# Reading a nanobody interface on tRNA-specific adenosine deaminase

The target is tRNA-specific adenosine deaminase from Pseudomonadota, an enzyme that converts adenosine to inosine in tRNA.

Target sequence: MGVDPLIDEKWMALAIEQAKQAQEVDEMPVGAILVQNNQLISSAHNQPISNNDPTAHAEIQLLRAAGKQLNNYRLSGTVLYVTLEPCAMCLGAIVHARISCVVFGAYDQKSGVCGSCIDLPNSQCFNHSINIQGGILANKCKELLQKFFKKKRKKTEK

The binder is a nanobody of 123 residues, starting from this sequence: EVQLLESGGGEVQPGGSLRLSCAASGFTFSTNIMSWYRQAPGKQREWVSTIFKSGITLYAESVKGRFTISRDNAKNTLYLQMSSLRAEDTAVYYCAKVKGAIFVINDPNNFYWGQGTLVTVKP

Backbone model:
């Protein structure tokens, strides 16, 4: 799980499609996919503005939906693909959900806690380990964010 | 208003083939994730296949290698080419569009549905 680059790029491409849908509703373009046994379980995109919910990140919505579908809050044996490095909130939720592996796209210098701002997974604050890999389709993920912020800057200047 | 109209169902012998179509309107078809589901008598609706905007396709294990999902964005039409049909493929087949930001394969409350088209594989 998360060890074949071609498989990881396929799933990350689907997470990117979710990120593009967020952009179409003026949300920051972050998308996420949950996979179990090489099958899609759920996908989501970022919605905190639309839902008036500061916790409605792609990862959080994904985990809630998957927990209900699988009738289990522990999602062991699953791989989470997300287009942007998880923040502290989302990493905490991912750990509580017992996600086996996280694959992310672009690094987040401002809020990423999986190697950018801080490296929380390796901090030994958690009672189990989680496999985390970044940089999958990173340039595509980064371009989507850059385009979104460039467009948002132009709207503010007018 | 989202409208999904399935067609192409019918009776077929085992080993036969059918092509299902779904005419879509009321939304931007080319940018949406589209799926096929099916419901056999007395059973819950189950996922068959999904096609993403990029053209990436996913299939349930029970239909891999026998069914092919495709889309024609110019005609706003979703297709399901079914081959090597079996008795267990007998079901009403539904075209599905995701309602919102969350896509959960086996949760029917997350989708707009068509009325369905019946496929019967005779014994």
């Amino acid at each position: 799980m998360g060890v074949d680059p071609l498989i990881d790029e396929k799933w990350m491409a689907l997470a990117i499609e979710q990120a593009k849908q967020a952009q179409e509703v003026d949300e920051m373009p972050v998308g996420a996919i949950l996979v179990q046994n090489n099958q899609l379980i759920s996908s989501a995109h970022n919605q905190p503005i639309s839902n008036n919910d500061p916790t409605a990140h792609a990862e959080i919505q994904l985990l809630r939906a998957a927990g209900k579908q699988l009738n289990n809050y522990r999602l062991s044996g699953t791989v989470l693909y997300v287009t942007l490095e998880p923040c502290a909130m989302c990493l905490g939720a991912i750990v509580h959900a017992r996600i086996s592996c996280v694959v992310f796209g672009a690094y987040d210098q401002k809020s990423g806690v999986c190697g950018s701002c801080i490296d929380l997974p390796n901090s030994q604050c958690f009672n189990h380990s989680i496999n985390i890999q970044g940089g999958i389709l990173a340039n595509k993920c980064k371009e989507l964010l850059q385009k979104f912020f460039k467009k948002k800057r132009k709207k503010t200047e007018k | 208003e989202v409208q999904l109209l399935e067609s192409g169902g019918g009776e077929v012998q085992p080993g036969g083939s059918l092509r299902l179509s779904c005419a879509a309107s009321g939304f931007t078809f080319s940018t949406n994730i589209m799926s096929w589901y099916r419901q056999a008598p007395g059973k819950q609706r189950e996922w068959v296949s999904t096609i993403f905007k990029s053209g990436i396709t996913l299939y349930a294990e029970s239909v891999k290698g026998r069914f092919t999902i495709s889309r024609d964005n110019a005609k706003n039409t979703l297709y399901l080419q079914m081959s090597s049909l079996r008795a267990e493929d007998t079901a009403v087949y539904y075209c599905a569009k995701v309602k919102g930001a969350i896509f959960v394969i086996n949760d029917p409350n997350n989708f707009y549905w068509g009325q369905g088209t019946l496929v019967t594989v005779k014994p």

Numbering is sequential along each chain and follows no antibody scheme. The site on the target comprises a helical stretch from Lys10 to Glu24, a strand from Gln39 to His45 with Gln47 in the loop beyond, and a helical stretch from Gln61 to Gln69. In the starting design, the nanobody's CDR2 lies mainly against the first helix, while CDR3 follows the strand and reaches the other helix. All structures and binding outcomes here are computed predictions, and none is measured.

## 1. V104E+I105Y

The first variant changes two CDR3 residues: Val104, which rests against the target's Ser42 and Gln69, and Ile105, which touches its Leu40. The verdict is greatly reduced predicted binding, so the starting design remains the current lead.

The variant cannot be placed reliably on the target. A charge and a large ring may fit poorly where aliphatic side chains lay, but their effects cannot be separated.

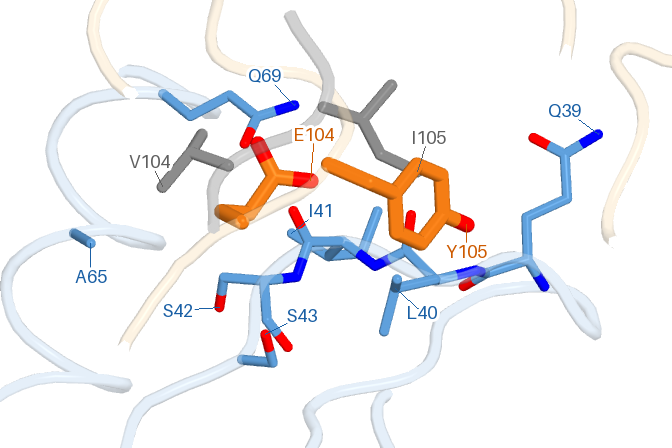
V104E+I105Y laid onto the earlier pose near target Leu40, Ser42 and Gln69, with old side chains in gray, new ones in orange and target residues in blue. Each close-up shows one of several predicted models, with close polar atoms joined by dashes; the discussion ignores those that don't recur across predictions.

## 2. L58W

Leu58 in CDR2 sits on a hydrophobic patch formed by the target's Trp11, Leu14 and Leu40. Against the target, the L58W variant is predicted to perform worse than the current lead, and it is set aside.

No trustworthy pose emerges from which to read new contacts. Tryptophan is still hydrophobic, so the likely difficulty is the shape of its broad, rigid ring.

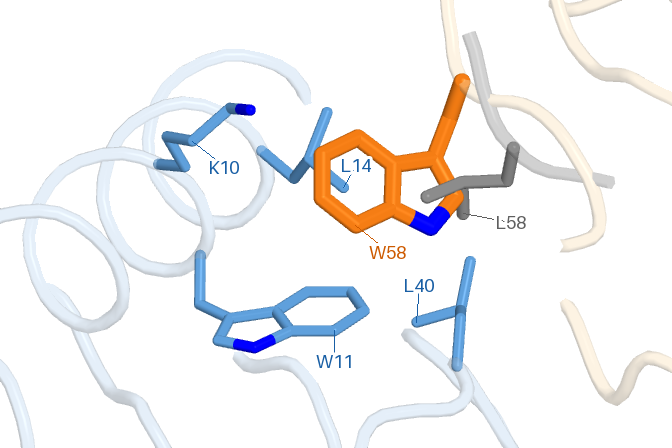
L58W beside target Lys10, Trp11, Leu14 and Leu40.

## 3. A101P

Ala101 in CDR3 touches the target's His45 and Gln47, and its backbone hydrogen-bonds to target Gln18. With proline here, the nanobody is predicted to bind more tightly, and this variant becomes the current lead.

Pro101 still meets His45 and Gln47, although the bond to Gln18 is absent from this model. The contacts alone do not explain the gain. Proline restricts the backbone, and may hold the loop in a shape suited to the site.

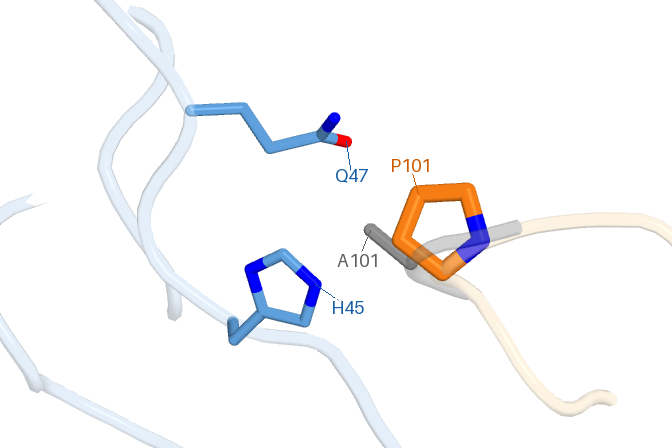
A101P beside target His45 and Gln47.

## 4. F103P+N106R

In CDR3, Phe103 touches target Leu40 and shares a backbone hydrogen bond with target Ser43, while the backbone of Asn106 bonds to target Gln69. The computed verdict on F103P+N106R is much weaker binding, and neither mutation is kept.

The modelled complex is too uncertain to interpret. Proline removes the aromatic ring and the backbone NH, so it could disrupt pairing with the target strand, though the arginine may also contribute.

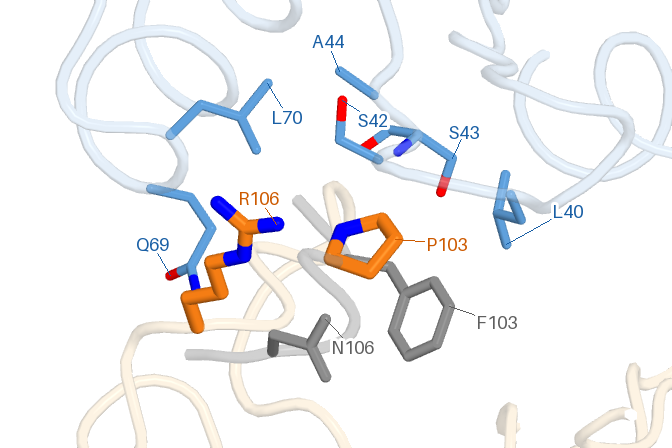
F103P+N106R laid onto the earlier pose near target Leu40, Ser43 and Gln69.

## 5. F29V+I105V

Phe29 in CDR1 has no persistent contact with the target. Ile105, in the current lead, lies against target Ile41 and pairs with its backbone. The variant with valine at both positions is predicted to perform better, and both mutations join A101P in the current lead.

Val105 keeps the backbone bond and touches target Leu40, while Val29 makes no lasting contact either. Elsewhere, binder Lys53 now touches and hydrogen-bonds to target Gln21, and the backbone bond from Pro101 to target Gln18 appears. The loops may have settled differently, but this variant alone cannot say which mutation is responsible.

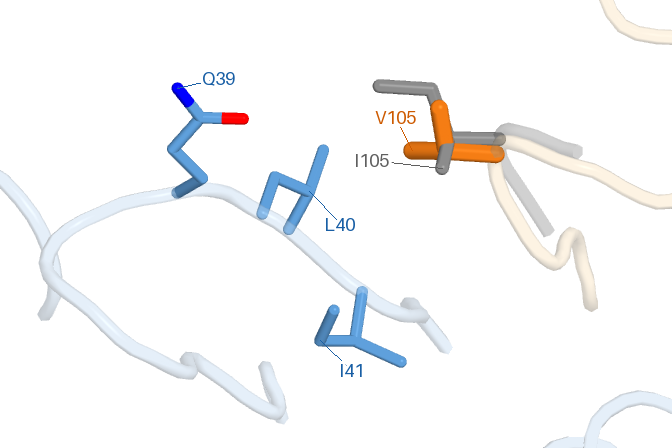
I105V beside target Gln39, Leu40 and Ile41.

## 6. K53T+P101S

Lys53 in CDR2 lies along the target's Glu17 and Gln21, hydrogen-bonding to both, and forms a salt bridge with its Glu24. Pro101 meets target Gln18, His45 and Gln47. Changing them to threonine and serine gives a far looser predicted binder, and the current lead stands.

Thr53 bonds only to Glu17, and Ser101 trades proline's contacts for a hydrogen bond to the backbone of target Ser43. Binder residues 102 to 104 also lose contacts along the strand. Both the lost reach of lysine and the lost rigidity of proline are plausible causes.

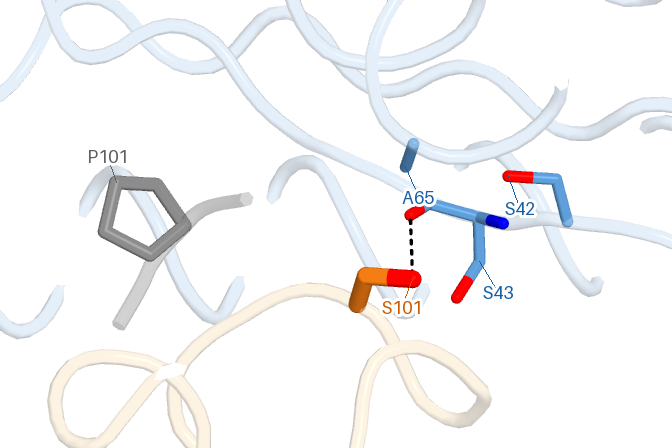
P101S near target Ser42, Ser43 and Ala65, with the old binder laid onto the new pose.

## 7. V105I

This mutation restores isoleucine in place of Val105, which touches target Leu40 and pairs with the backbone of target Ile41. The verdict is essentially unchanged predicted binding, and the current lead keeps valine.

Ile105 makes the same contacts, so either branched side chain seems to serve. This suggests that the gain in variant 5 owes more to F29V, perhaps through an indirect effect on loop shape.

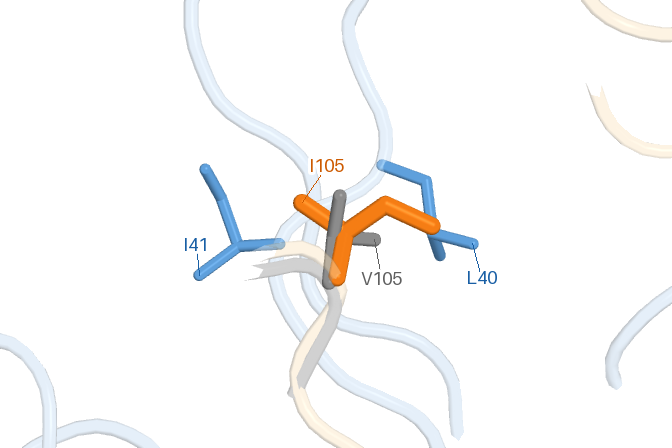
V105I beside target Leu40 and Ile41.

## 8. I102T

Ile102 in CDR3 rests against the target's Ala44 and Gln61. The I102T variant is predicted to outperform the current lead, and takes its place.

Thr102 keeps the contact with Ala44, gives up Gln61 and gains a hydrogen bond to target Gln47. Threonine is branched like isoleucine but smaller, and carries a hydroxyl, which probably suits a spot bordered by glutamines.

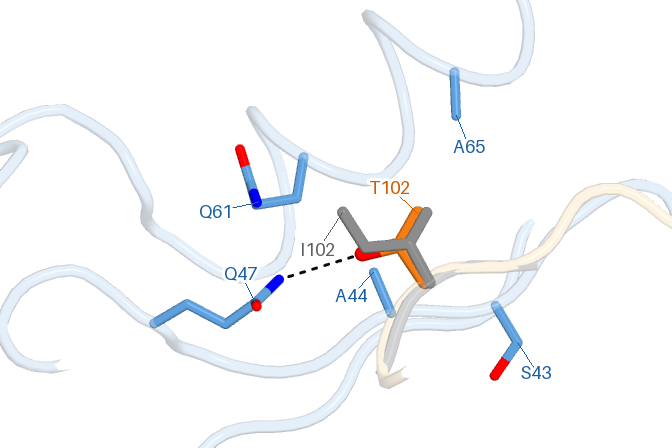
I102T among target Ala44, Gln47 and Gln61.

## 9. P101E

Pro101 contacts the target's His45 and Gln47 and bonds through its backbone to target Gln18. With glutamate here, the nanobody is expected to bind far more loosely than the current lead, so proline stays.

Glu101 still touches His45 and Gln47 and hydrogen-bonds to target Gln21 and His45, while binder Ile56 picks up target Ala13. However, the Gln18 bond disappears, as do the bond from Thr102 to target Gln47 and the contacts of Phe103 and Val104 with target Ser43 and Ser42. The new bonds seem to come at the expense of the loop's overall fit.

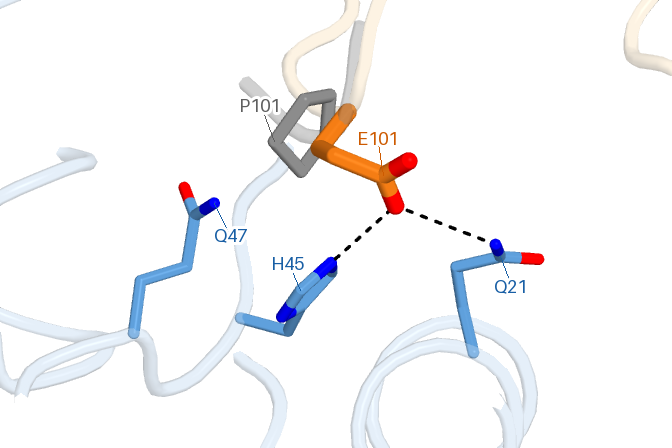
P101E beside target Gln21, His45 and Gln47.

## 10. F52L+T102G

Phe52 in CDR2 covers the target's Leu14 and Glu17, and Thr102 engages its Ala44 and Gln47. The verdict on F52L+T102G is a large fall in predicted binding, and the pair is dropped.

The prediction settles on no dependable arrangement. Leucine offers the helix less surface, and glycine removes the hydroxyl while loosening the loop, so either or both could be responsible.

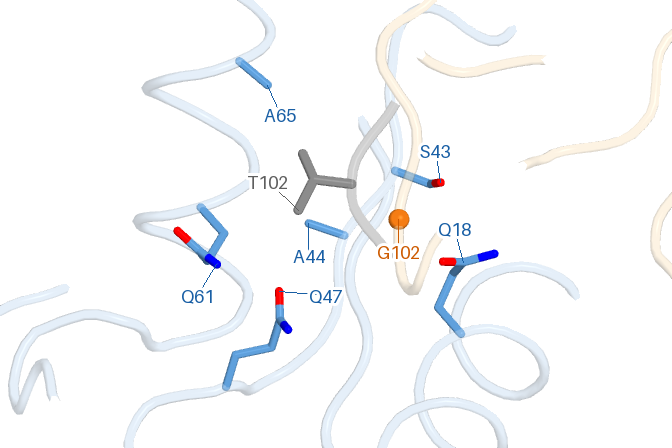
T102G near target Ala44, Gln47 and Gln61.

## 11. L58D+G100S

Leu58 occupies the target patch of Trp11, Leu14 and Leu40, whereas Gly100 in CDR3 makes no consistent contact. Against the target, L58D+G100S is predicted to perform far worse than the current lead and is not carried forward.

Asp58 leaves the patch for a salt bridge with target Lys10, and Ser100 finds no steady partner. Binder Trp47 now touches target Gln39, and Pro101 exchanges target Gln18 and Gln47 for Gln21 and Ser43. Uncovering the hydrophobic patch is a likely cost, though serine may also disturb CDR3.

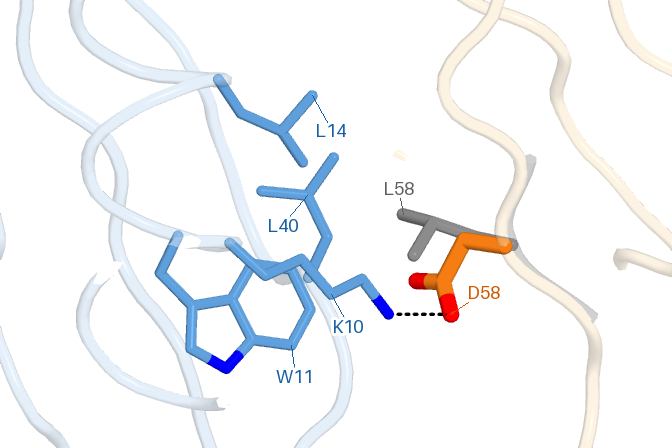
L58D beside target Lys10, Trp11, Leu14 and Leu40.

## 12. P101Y+V105G

Pro101 meets target Gln18, His45 and Gln47, and Val105 meets target Leu40 and Ile41 at the other end of the strand. Substituting tyrosine and glycine produces a much looser binder in the prediction, leaving the current lead in place.

Tyr101 keeps proline's partners and adds target Ala44, Gln61 and a backbone bond with His45. Gly105 leaves the strand and only grazes target Gln69. Some contacts form elsewhere, but Thr102 loses target Ala44 and Gln47, and Phe103 loses its backbone bond to target Ser43. The loss of strand pairing probably outweighs the additions, whichever mutation causes it.

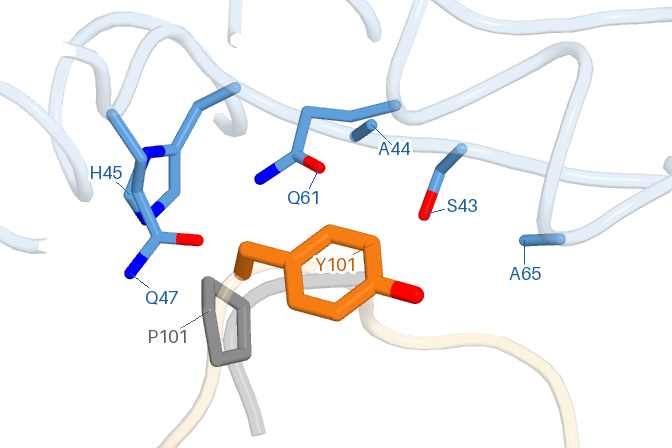
P101Y among target Ala44, His45, Gln47 and Gln61.

## 13. V105E

Here glutamate alone replaces Val105, which leans on target Leu40 and bonds to the backbone of target Ile41. The predicted verdict is sharply reduced binding, and valine is retained.

There is no credible pose to inspect. A carboxylate is presumably a poor neighbour for leucine, and glutamate favors an extended strand less than valine or isoleucine does.

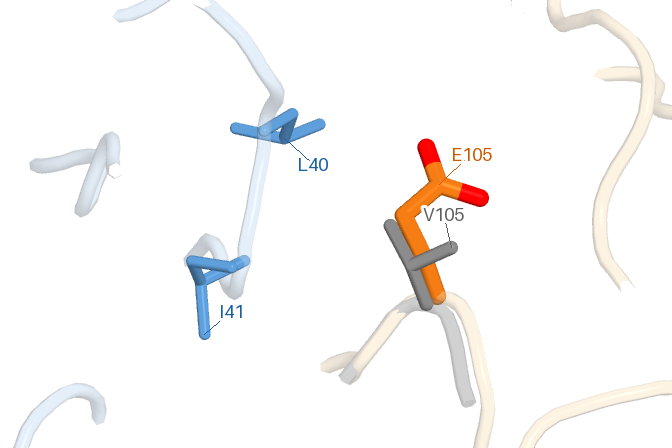
V105E beside target Leu40 and Ile41.

## 14. S54R

Ser54 in CDR2 hydrogen-bonds to target Glu17 through both its backbone and its hydroxyl. The S54R variant is predicted to perform worse than the current lead, so serine stays.

Arg54 forms salt bridges with target Glu17 and Glu24, but also lies against the like charge of target Lys20. The serine's hydrogen bonds go, and binder Phe52 and Lys53 lose their hold on Glu17. The small residue probably lets CDR2 fit closely around that glutamate, an advantage the salt bridges do not replace.

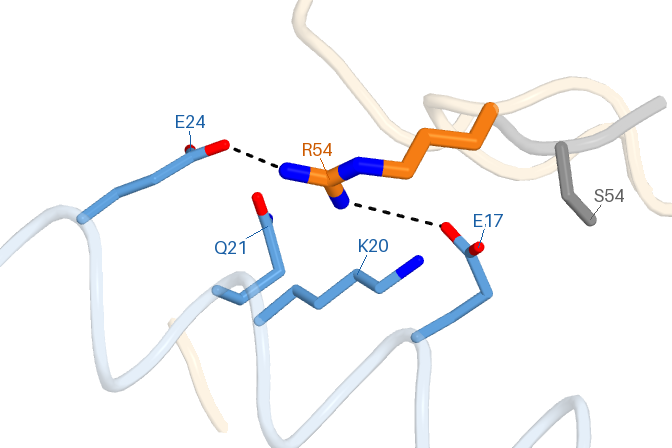
S54R near target Glu17, Lys20 and Glu24.

## 15. L58F

Phenylalanine now replaces Leu58 on the target's Trp11, Leu14 and Leu40. The resulting nanobody is modelled as a far looser binder than the current lead, and the mutation is discarded.

Phe58 keeps Trp11 and Leu14 and reaches target Lys10, but loses Leu40. Taken with the tryptophan and aspartate variants, this suggests that leucine's shape bridges helix and strand in a way that hydrophobicity alone does not ensure.

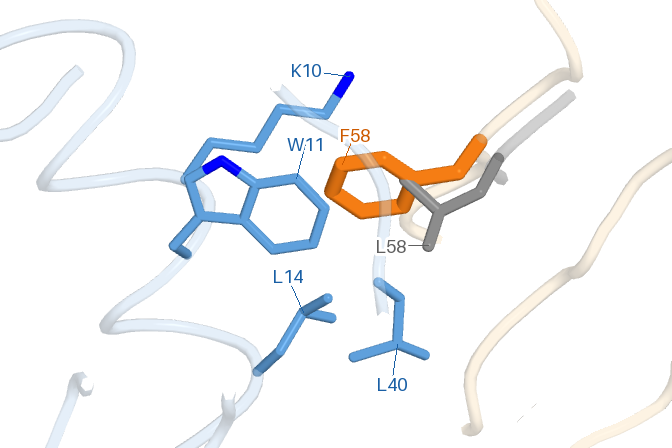
L58F beside target Lys10, Trp11, Leu14 and Leu40.

## 16. D107Y

Asp107 in CDR3 lies against target Gln69. The verdict on D107Y is a large loss of predicted binding, and the current lead is unchanged.

Tyr107 touches the same glutamine, so the contacts do not explain the result. Aspartate may help to shape the loop, but that is conjecture.

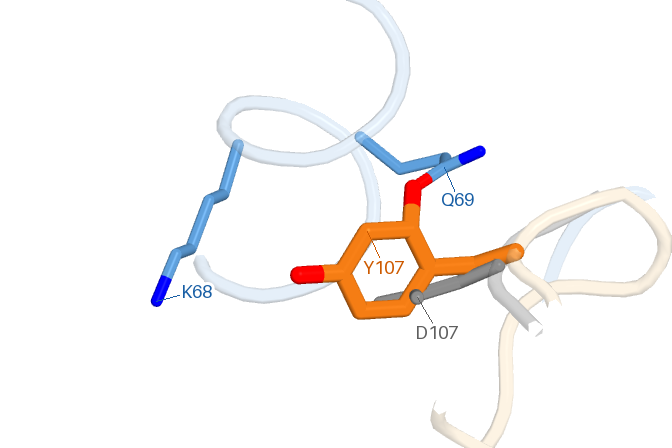
D107Y beside target Lys68 and Gln69.

## What this target wants from a binder

The best design is variant 8, which carries F29V+A101P+I102T+I105V. Its predicted binding is far better than that of the starting design, and its interface is modelled with moderate confidence.

Final sequence: EVQLLESGGGEVQPGGSLRLSCAASGFTVSTNIMSWYRQAPGKQREWVSTIFKSGITLYAESVKGRFTISRDNAKNTLYLQMSSLRAEDTAVYYCAKVKGPTFVVNDPNNFYWGQGTLVTVKP

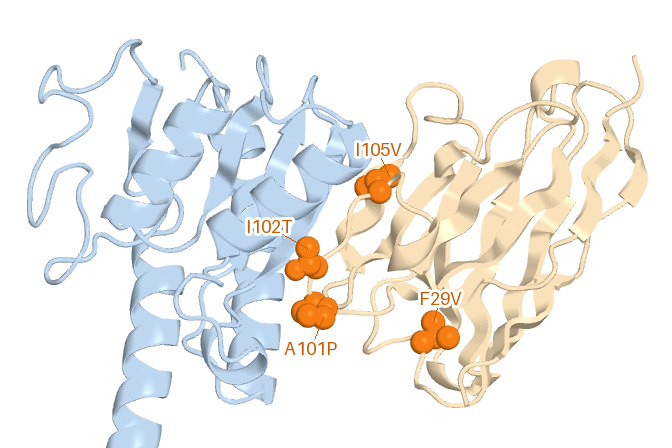
The whole final complex, with the target in pale blue, the binder in pale orange and the side chains that differ from the start as orange spheres.

In CDR2, the predictions favor leucine at 58, spanning the target's Trp11, Leu14 and Leu40, and a small hydrogen-bonding serine at 54 for its Glu17. The best design also covers target Leu14 with Phe52 and Ile56 and reaches target Glu24 with Lys53, although no variant tests these three individually.

In CDR3, they favor a loop that pairs with the target strand, through the backbones of Phe103 and Val105 to target Ser43 and Ile41. The preferred side chains are a rigid proline at 101, a small polar threonine at 102, and valine or isoleucine at 105, with Val104, Asn106 and Asp107 retained near target Gln69. Outside the interface, Val29 appears to help indirectly.

The predictions disfavor aromatic rings at binder position 58, arginine at 54, glutamate at 101 or 105, and tyrosine at 107. Proline at 103 and glycine at 102 or 105 are also suspect, though seen only in paired mutations. Across the series, a new salt bridge or hydrogen bond does not improve predicted binding when the hydrophobic patch, the fit around target Glu17 or the contacts along the strand are given up with it.